The target is a RelE/StbE family addiction module toxin from Parabacteroides.

Target sequence: MVEIAYRLIWSRPAQKELKAIALYYKKEVSLRVAQSIIEAIQAEARRLIHMPFIGQIEPSLADDPHEYRYLISGHYKIVYHIKKDKIRINNIFDCRQDPDKLKHAIR

Starting nanobody binder, numbered sequentially along the chain: QLQLQESGPGLVKPSETLSLTCTVSGGSIDDVNYLQSWIRQPPGKGLEWIGHIRFVILIKYNPSLKNRVTISVDTSKNQFSLKLSSVTAADTAVYYCARADYETGKIDSRGQGTLVTVSS

Predicted complex (target, then binder):
Amino acid sequence: MVEIAYRLIWSRPAQKELKAIALYYKKEVSLRVAQSIIEAIQAEARRLIHMPFIGQIEPSLADDPHEYRYLISGHYKIVYHIKKDKIRINNIFDCRQDPDKLKHAIR
Amino acid sequence: QLQLQESGPGLVKPSETLSLTCTVSGGSIDDVNYLQSWIRQPPGKGLEWIGHIRFVILIKYNPSLKNRVTISVDTSKNQFSLKLSSVTAADTAVYYCARADYETGKIDSRGQGTLVTVSS
Repeated sequence: MVEIAYRLIWSRPAQKELKAIALYYKKEVSLRVAQSIIEAIQAEARRLIHMPFIGQIEPSLADDPHEYRYLISGHYKIVYHIKKDKIRINNIFDCRQDPDKLKHAIR
Repeated sequence: QLQLQESGPGLVKPSETLSLTCTVSGGSIDDVNYLQSWIRQPPGKGLEWIGHIRFVILIKYNPSLKNRVTISVDTSKNQFSLKLSSVTAADTAVYYCARADYETGKIDSRGQGTLVTVSS
């Protein structure tokens, strides 16, 4: 059986959210902590390149035509979906956020 | 279309700091898929990687230059910069800023380069 490597694509909202996380921790904790957190989120997302379906179905988006899934890194939720050979990272949210905020943001 | 343009003094005195800026248009320097890189080519020699910054805060340097080099970004101006301290004649080179693909490391785009001469 041949494994297919998917291409990982970060949406603009996800990149903005990742940047906000980086700047928050750089300011409030340290550069090193900010780097560690960003590297962890990116490493978790890169697991999808070879294992695209390991994320759980995102319940707050169950009505959406796309099958949104998520991974967890620390207390951050990485929301993504798969289309053909591409994995689109849609958003990065704090796990403790109201699910309704995710629904509005992904739009 | 993506364009990179180096700017800065072409002449630097020994022991001083070489300072260059790369201005990027047609693409964002905080794009997580790319490395914003500095490379140089001394006269008659091959290309030498100086360092890169990925996504505003993820910095790596050539170990041979690590103690003298700083790379920084200004996302509001879509610029990234190089400072190389305590220069000597060995630092005379054509300096390039470049954008590389994070996954492959291959240079995607490169500026025209700027000659920096270290001389009295």

All structures and binding outcomes here are computed predictions, not measurements.

## Variant 1

V32F/I57T changes two binder loops. V32 in CDR1 rests on target W10 and Q15, and I57 in CDR2 on target L31, A34 and Q35. After these substitutions, the binder is predicted to hold the target more loosely than the start does. No reliable pose emerges, so neither can be singled out. The start remains the working design.

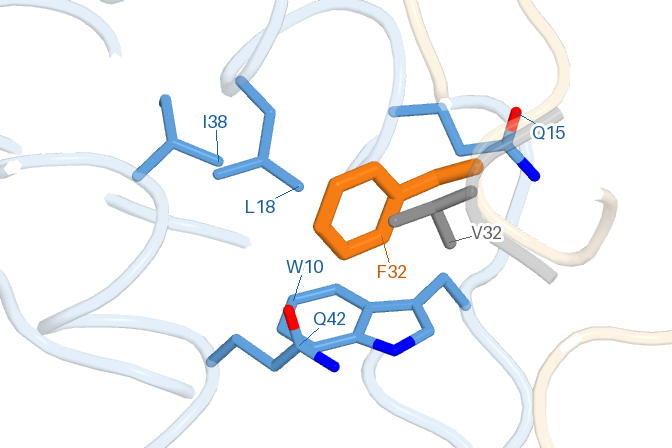
V32F near target W10, Q15 and L18, with the old side chain gray, the new one orange and target residues blue. Only one of the repeated predictions is pictured each time, with dashes for its possible hydrogen bonds; the description keeps to bonds found in a majority of the models.

## Variant 2

D31F/V32K/N33L/F55L replaces V32, its lightly engaged neighbors, and F55, which lies against target L18 and K19. Predicted binding is down relative to the working design. The binder has no dependable placement. A charge in V32's largely nonpolar site may be costly, but that change is not isolated.

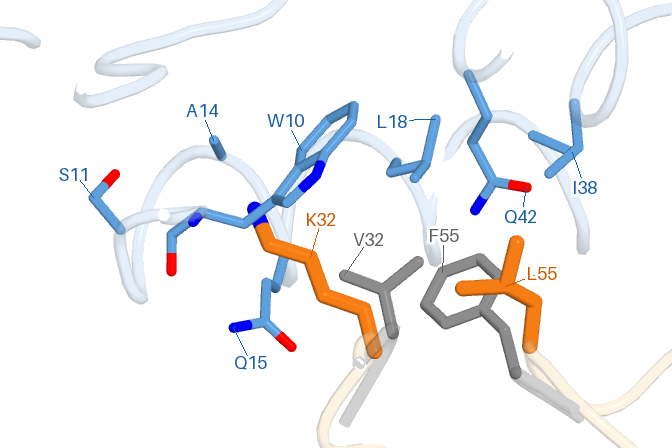
V32K and F55L, overlaid on the earlier pose, near target W10, Q15, L18 and I38.

## Variant 3

F55Q/I57Y alters the CDR2 side chains that meet target L18 and K19, and L31, A34 and Q35, respectively. The pair is worth noting because it impairs modelled binding. The pose is uncertain, though glutamine plausibly replaces the phenyl ring's packing poorly.

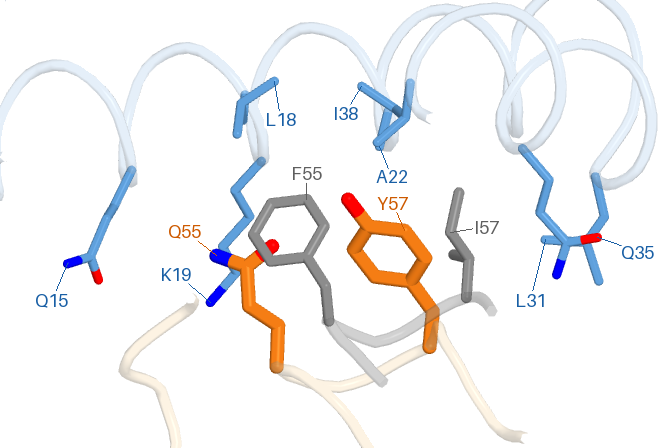
I57Y and F55Q near target L18, K19, L31 and Q35.

## Variant 4

D31T replaces a binder aspartate that only grazes target Q15. It probably leaves the binder less tightly bound, according to the prediction. No trustworthy pose results, and the faint original contact does not explain the loss.

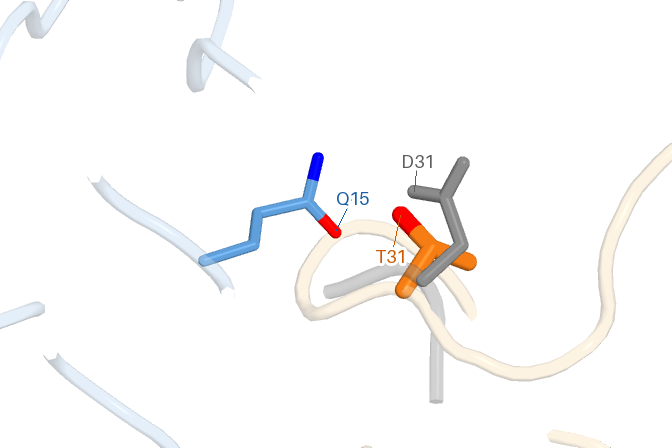
D31T beside target Q15.

## Variant 5

D30K/R54D/F55V/E103D changes F55 and three polar contacts: binder D30 and E103 form salt bridges with target K19 and R46, and binder R54 hydrogen-bonds to target Q42. This binder is expected to engage the target less tightly than the working design. Its contacts are unresolved. Repulsion between the new lysine and target K19 is one possible cause.

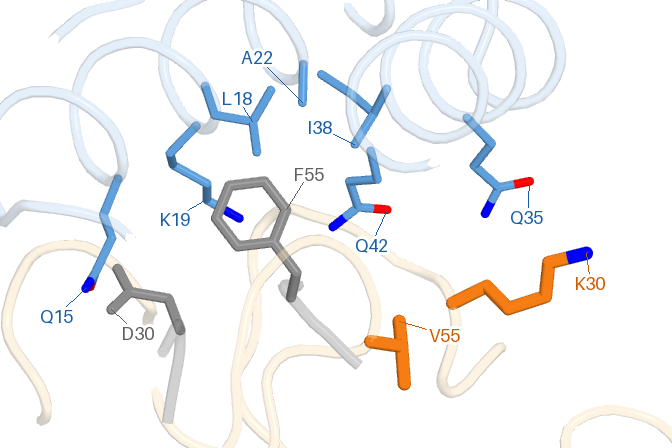
F55V and D30K near target L18, K19 and A22.

## Variant 6

V56L lengthens a CDR2 residue with no consistent target contact. For this variant, computed affinity holds about steady. L56 reaches target K19, apparently to little benefit, and the start stays the working design.

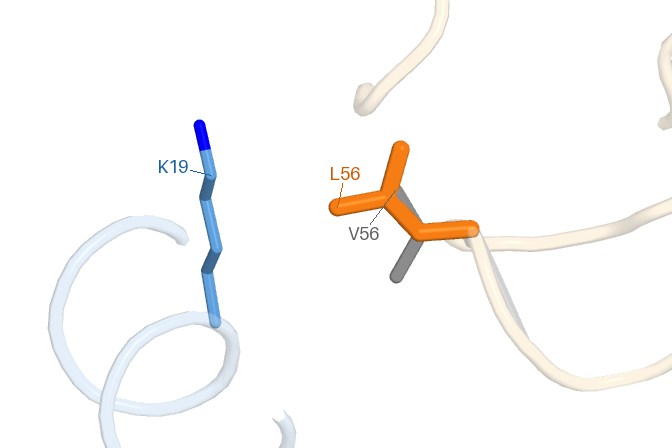
V56L beside target K19.

## Variant 7

D30N/D31K/R54M/E103T neutralizes the binder's partners for target K19, Q42 and R46, and reverses the charge beside target Q15. Afterward, the modelled hold on the target is looser than the working design's. No convincing pose is found. Giving up both salt bridges without compensation may contribute.

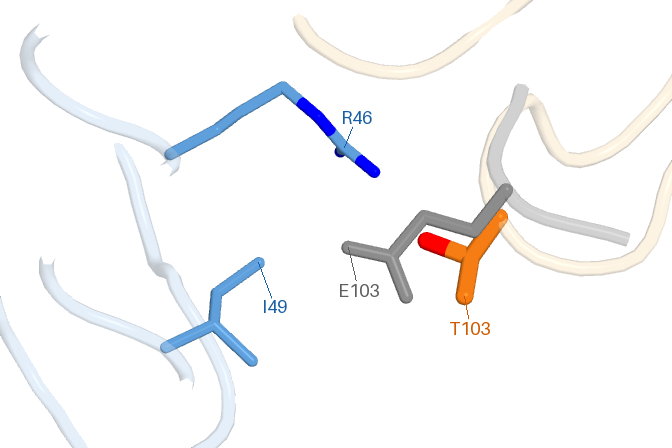
E103T, overlaid on the earlier pose, near target R46 and I49.

## Variant 8

L58E replaces a binder leucine lying against target Q35, I38 and E39. Computed binding is down against the working design. The new contacts are unknown, but a carboxylate here would likely be repelled by target E39.

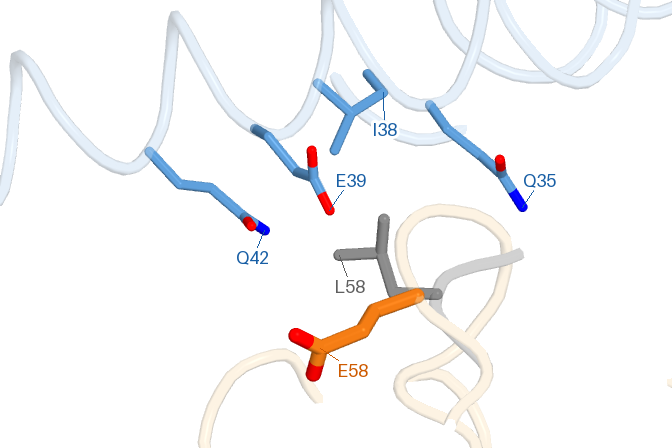
L58E, overlaid on the earlier pose, near target Q35, I38 and E39.

## Variant 9

R54Y/E103Y replaces the arginine bonded to target Q42 and the CDR3 glutamate paired with target R46. The pair deserves a look because it greatly improves predicted binding.

Y54 keeps the hydrogen bond to target Q42 and also leans on it. Y103 nestles against target L8, W10, Q42, R46 and I49, hydrogen-bonds to W10 and Q42, and makes a backbone hydrogen bond with R46. A ring tipped with a hydroxyl seems to suit this mixed nonpolar and polar surface better than a charge does, although this variant cannot divide the credit. Both tyrosines enter the working design.

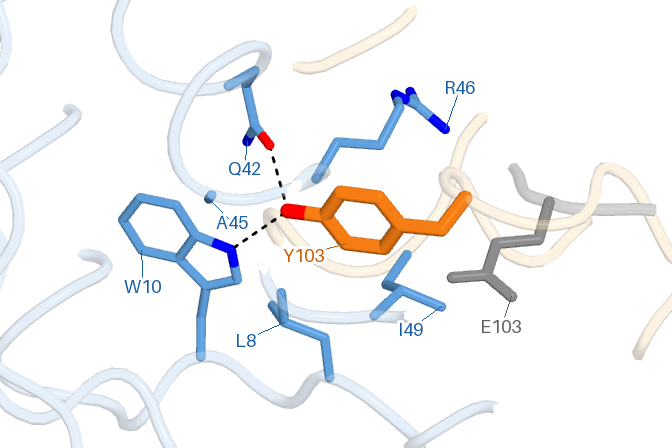
E103Y among target L8, W10, Q42, R46 and I49.

## Variant 10

D31S/V32I/I57G/L58N spans CDR1 and CDR2. Binder D31 now hydrogen-bonds to target Q15, and V32 contacts target W10, Q15 and L18. Binder I57 and L58 together cover target L31, Q35 and E39. The prediction is that these substitutions probably leave the binder more tightly bound.

I32 keeps valine's contacts and extends to target K19, while S31, G57 and N58 only brush the surface. Binder V56 now meets target Q35, making a backbone hydrogen bond as I57 did before. Fuller packing at 32 and a resettled CDR2 may outweigh the lost contacts. All four substitutions carry forward.

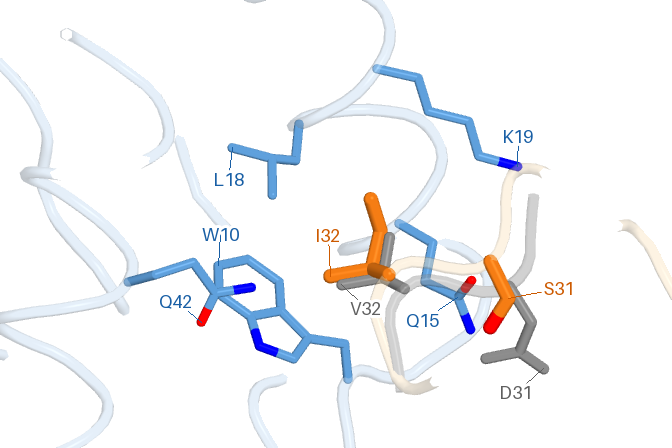
V32I and D31S near target W10, Q15, L18 and K19.

## Variant 11

S28Y enlarges a CDR1 serine that has no stable contact with the target. The binder bearing it is predicted to engage far less tightly than the working design. Y28 merely skims target R12, which does not account for so large a drop.

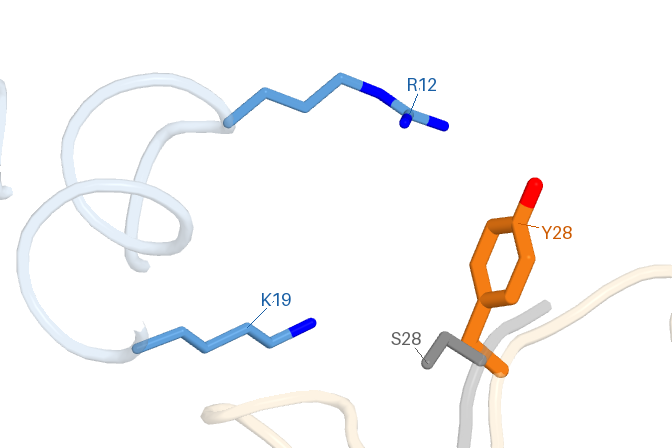
S28Y near target R12 and K19.

## Variant 12

I32L/Y103E reshapes the side chain against target W10, Q15, L18 and K19, and removes the ring against target L8, Q42, R46 and I49. For this variant, modelled affinity declines sharply. No credible pose remains. Losing the tyrosine's broad contact is a likely factor, and leucine's share is unknown.

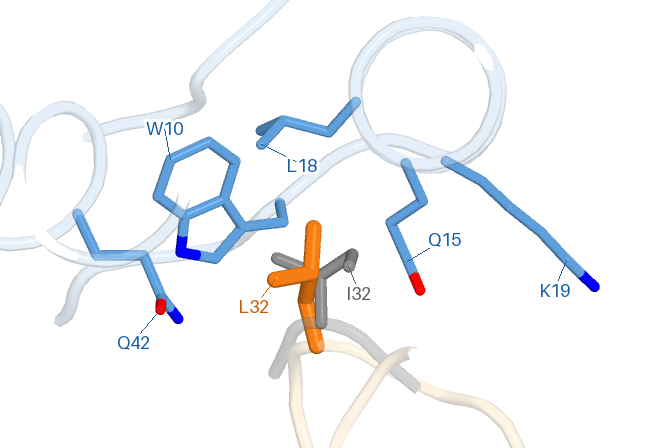
I32L near target W10, Q15, L18 and K19.

## Variant 13

N33V/Y54R/G57I/Y103E replaces N33, which contacts target I9 and W10 and hydrogen-bonds to the W10 backbone. It also restores the starting residues facing target Q42, Q35 and R46. After these changes, the binder is expected to hold on more loosely than the working design.

The pose shifts. Binder E103 regains its salt bridge with target R46, R54 bonds to target Q42, and I57 meets target L31 and I38. V33 touches target W10 and Q15 but lacks asparagine's hydrogen bond, and binder I32 loses its contact with W10 and its bond to Q15. The restored contacts apparently cannot make up for a displaced CDR1 and the missing ring at 103.

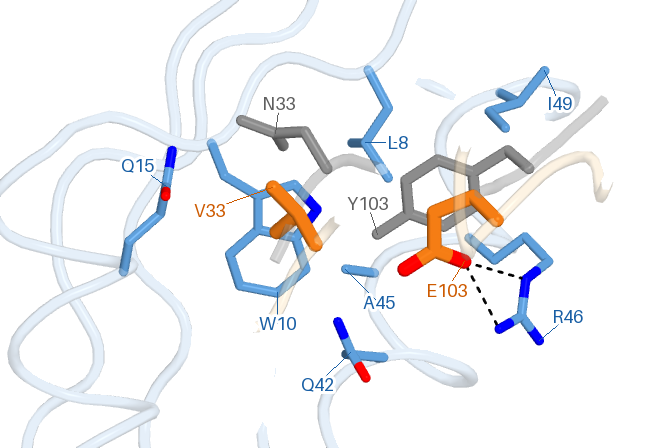
Y103E and N33V near target L8, W10, Q15 and R46.

## Variant 14

V56L returns in a different setting, with V56 now against target Q35 and I38. In the model, it probably leaves the binder gripping the target more tightly. L56 keeps the backbone hydrogen bond with target Q35 and fits against A22, L31, A34 and Q35.

In variant 6, the same leucine reached only target K19. The intervening substitutions seem to have positioned the loop so that a longer side chain can reach this mostly nonpolar patch. L56 joins the working design.

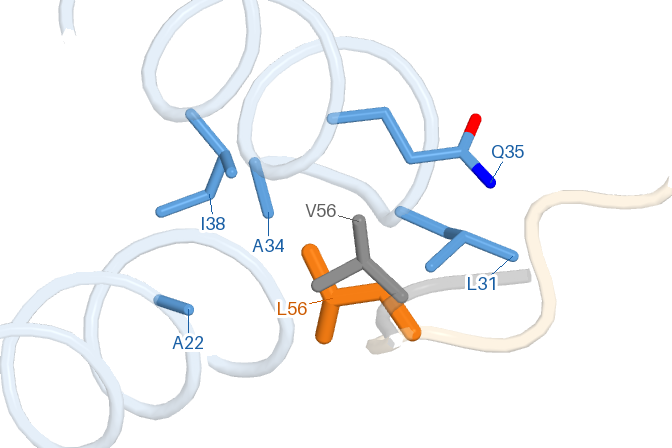
V56L among target A22, L31, A34, Q35 and I38.

## Variant 15

I32L/L56V/N58L/Y103E alters the binder's packing near target W10, L31 and R46, and replaces N58, now hydrogen-bonded to target E39. Predicted binding is far down from the working design. The binder cannot be placed reliably. The result resembles variant 12, so their shared substitutions may be enough to explain it.

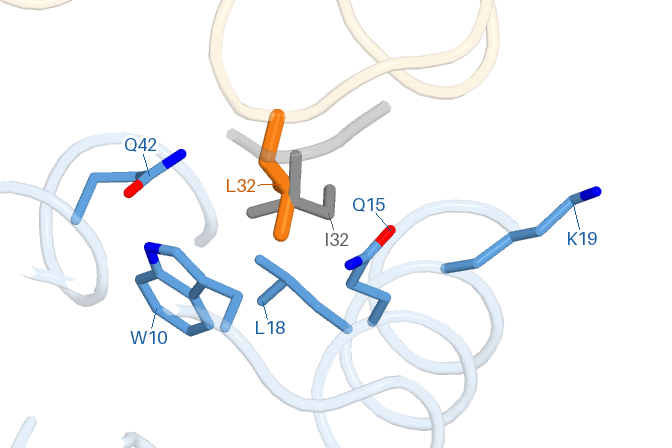
I32L beside target W10, Q15, L18 and K19.

## Variant 16

S31M replaces a binder serine in glancing contact with target Q15. It merits attention because it impairs computed binding. M31 still hardly meets Q15, but its neighbors change. Binder I32 switches its backbone hydrogen bond from target Q15 to Q42, and N33 loses its contact with target I9 and its bond to the W10 backbone. Position 31 may therefore matter through the way it seats CDR1.

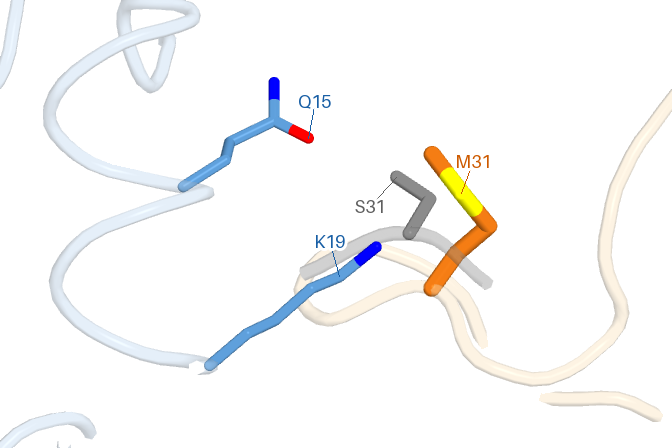
S31M near target Q15 and K19.

## Variant 17

Y103E alone removes the tyrosine that spans target L8, Q42, R46 and I49 and bonds to W10. This binder is predicted to engage the target far less tightly than the working design. It has no well-defined pose. With the substitution isolated, a possible salt bridge to target R46 appears a poor exchange for tyrosine's packing and hydrogen bonds.

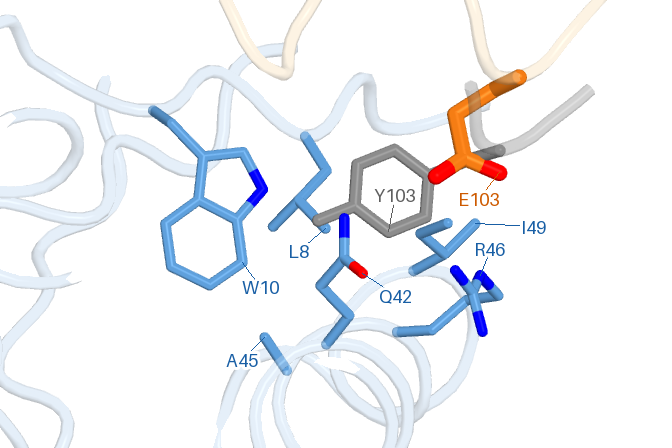
Y103E near target L8, W10, Q42, R46 and I49.

## Final design

Variant 14 ranks best overall, with predicted binding far better than the start's. It carries D31S/V32I/R54Y/V56L/I57G/L58N/E103Y.

Final sequence: QLQLQESGPGLVKPSETLSLTCTVSGGSIDSINYLQSWIRQPPGKGLEWIGHIYFLGNIKYNPSLKNRVTISVDTSKNQFSLKLSSVTAADTAVYYCARADYYTGKIDSRGQGTLVTVSS

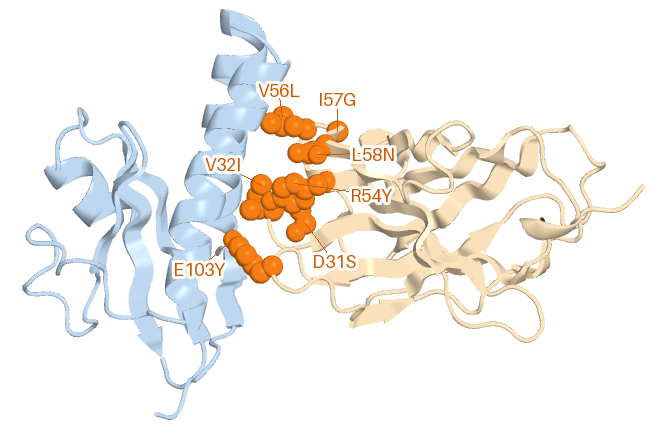
The final complex, with the target pale blue, the binder pale orange and side chains that differ from the start as orange spheres.

In CDR3, the predictions favor tyrosine at binder position 103, where it combines packing against target L8, R46 and I49 with hydrogen bonds to W10 and Q42. Binder Y102 also contacts Q42.

In CDR2, they favor leucine at 56, provided the loop presents it to target A22, L31 and A34. Beside it, aromatic F55 covers target K19, A22 and I38, while binder Y54 and N58 hydrogen-bond to target Q42 and E39. In CDR1, the favored arrangement has an acid at 30 for target K19, isoleucine at 32 against target W10 and L18, and asparagine at 33 for the W10 backbone. Apart from 56 and 103, these preferences rest on modelled contacts and grouped substitutions, so they are less certain.

The predictions disfavor returning glutamate to binder position 103, placing glutamate at 58 near target E39, and using tyrosine at 28 or threonine or methionine at 31, even though those last two positions make little target contact.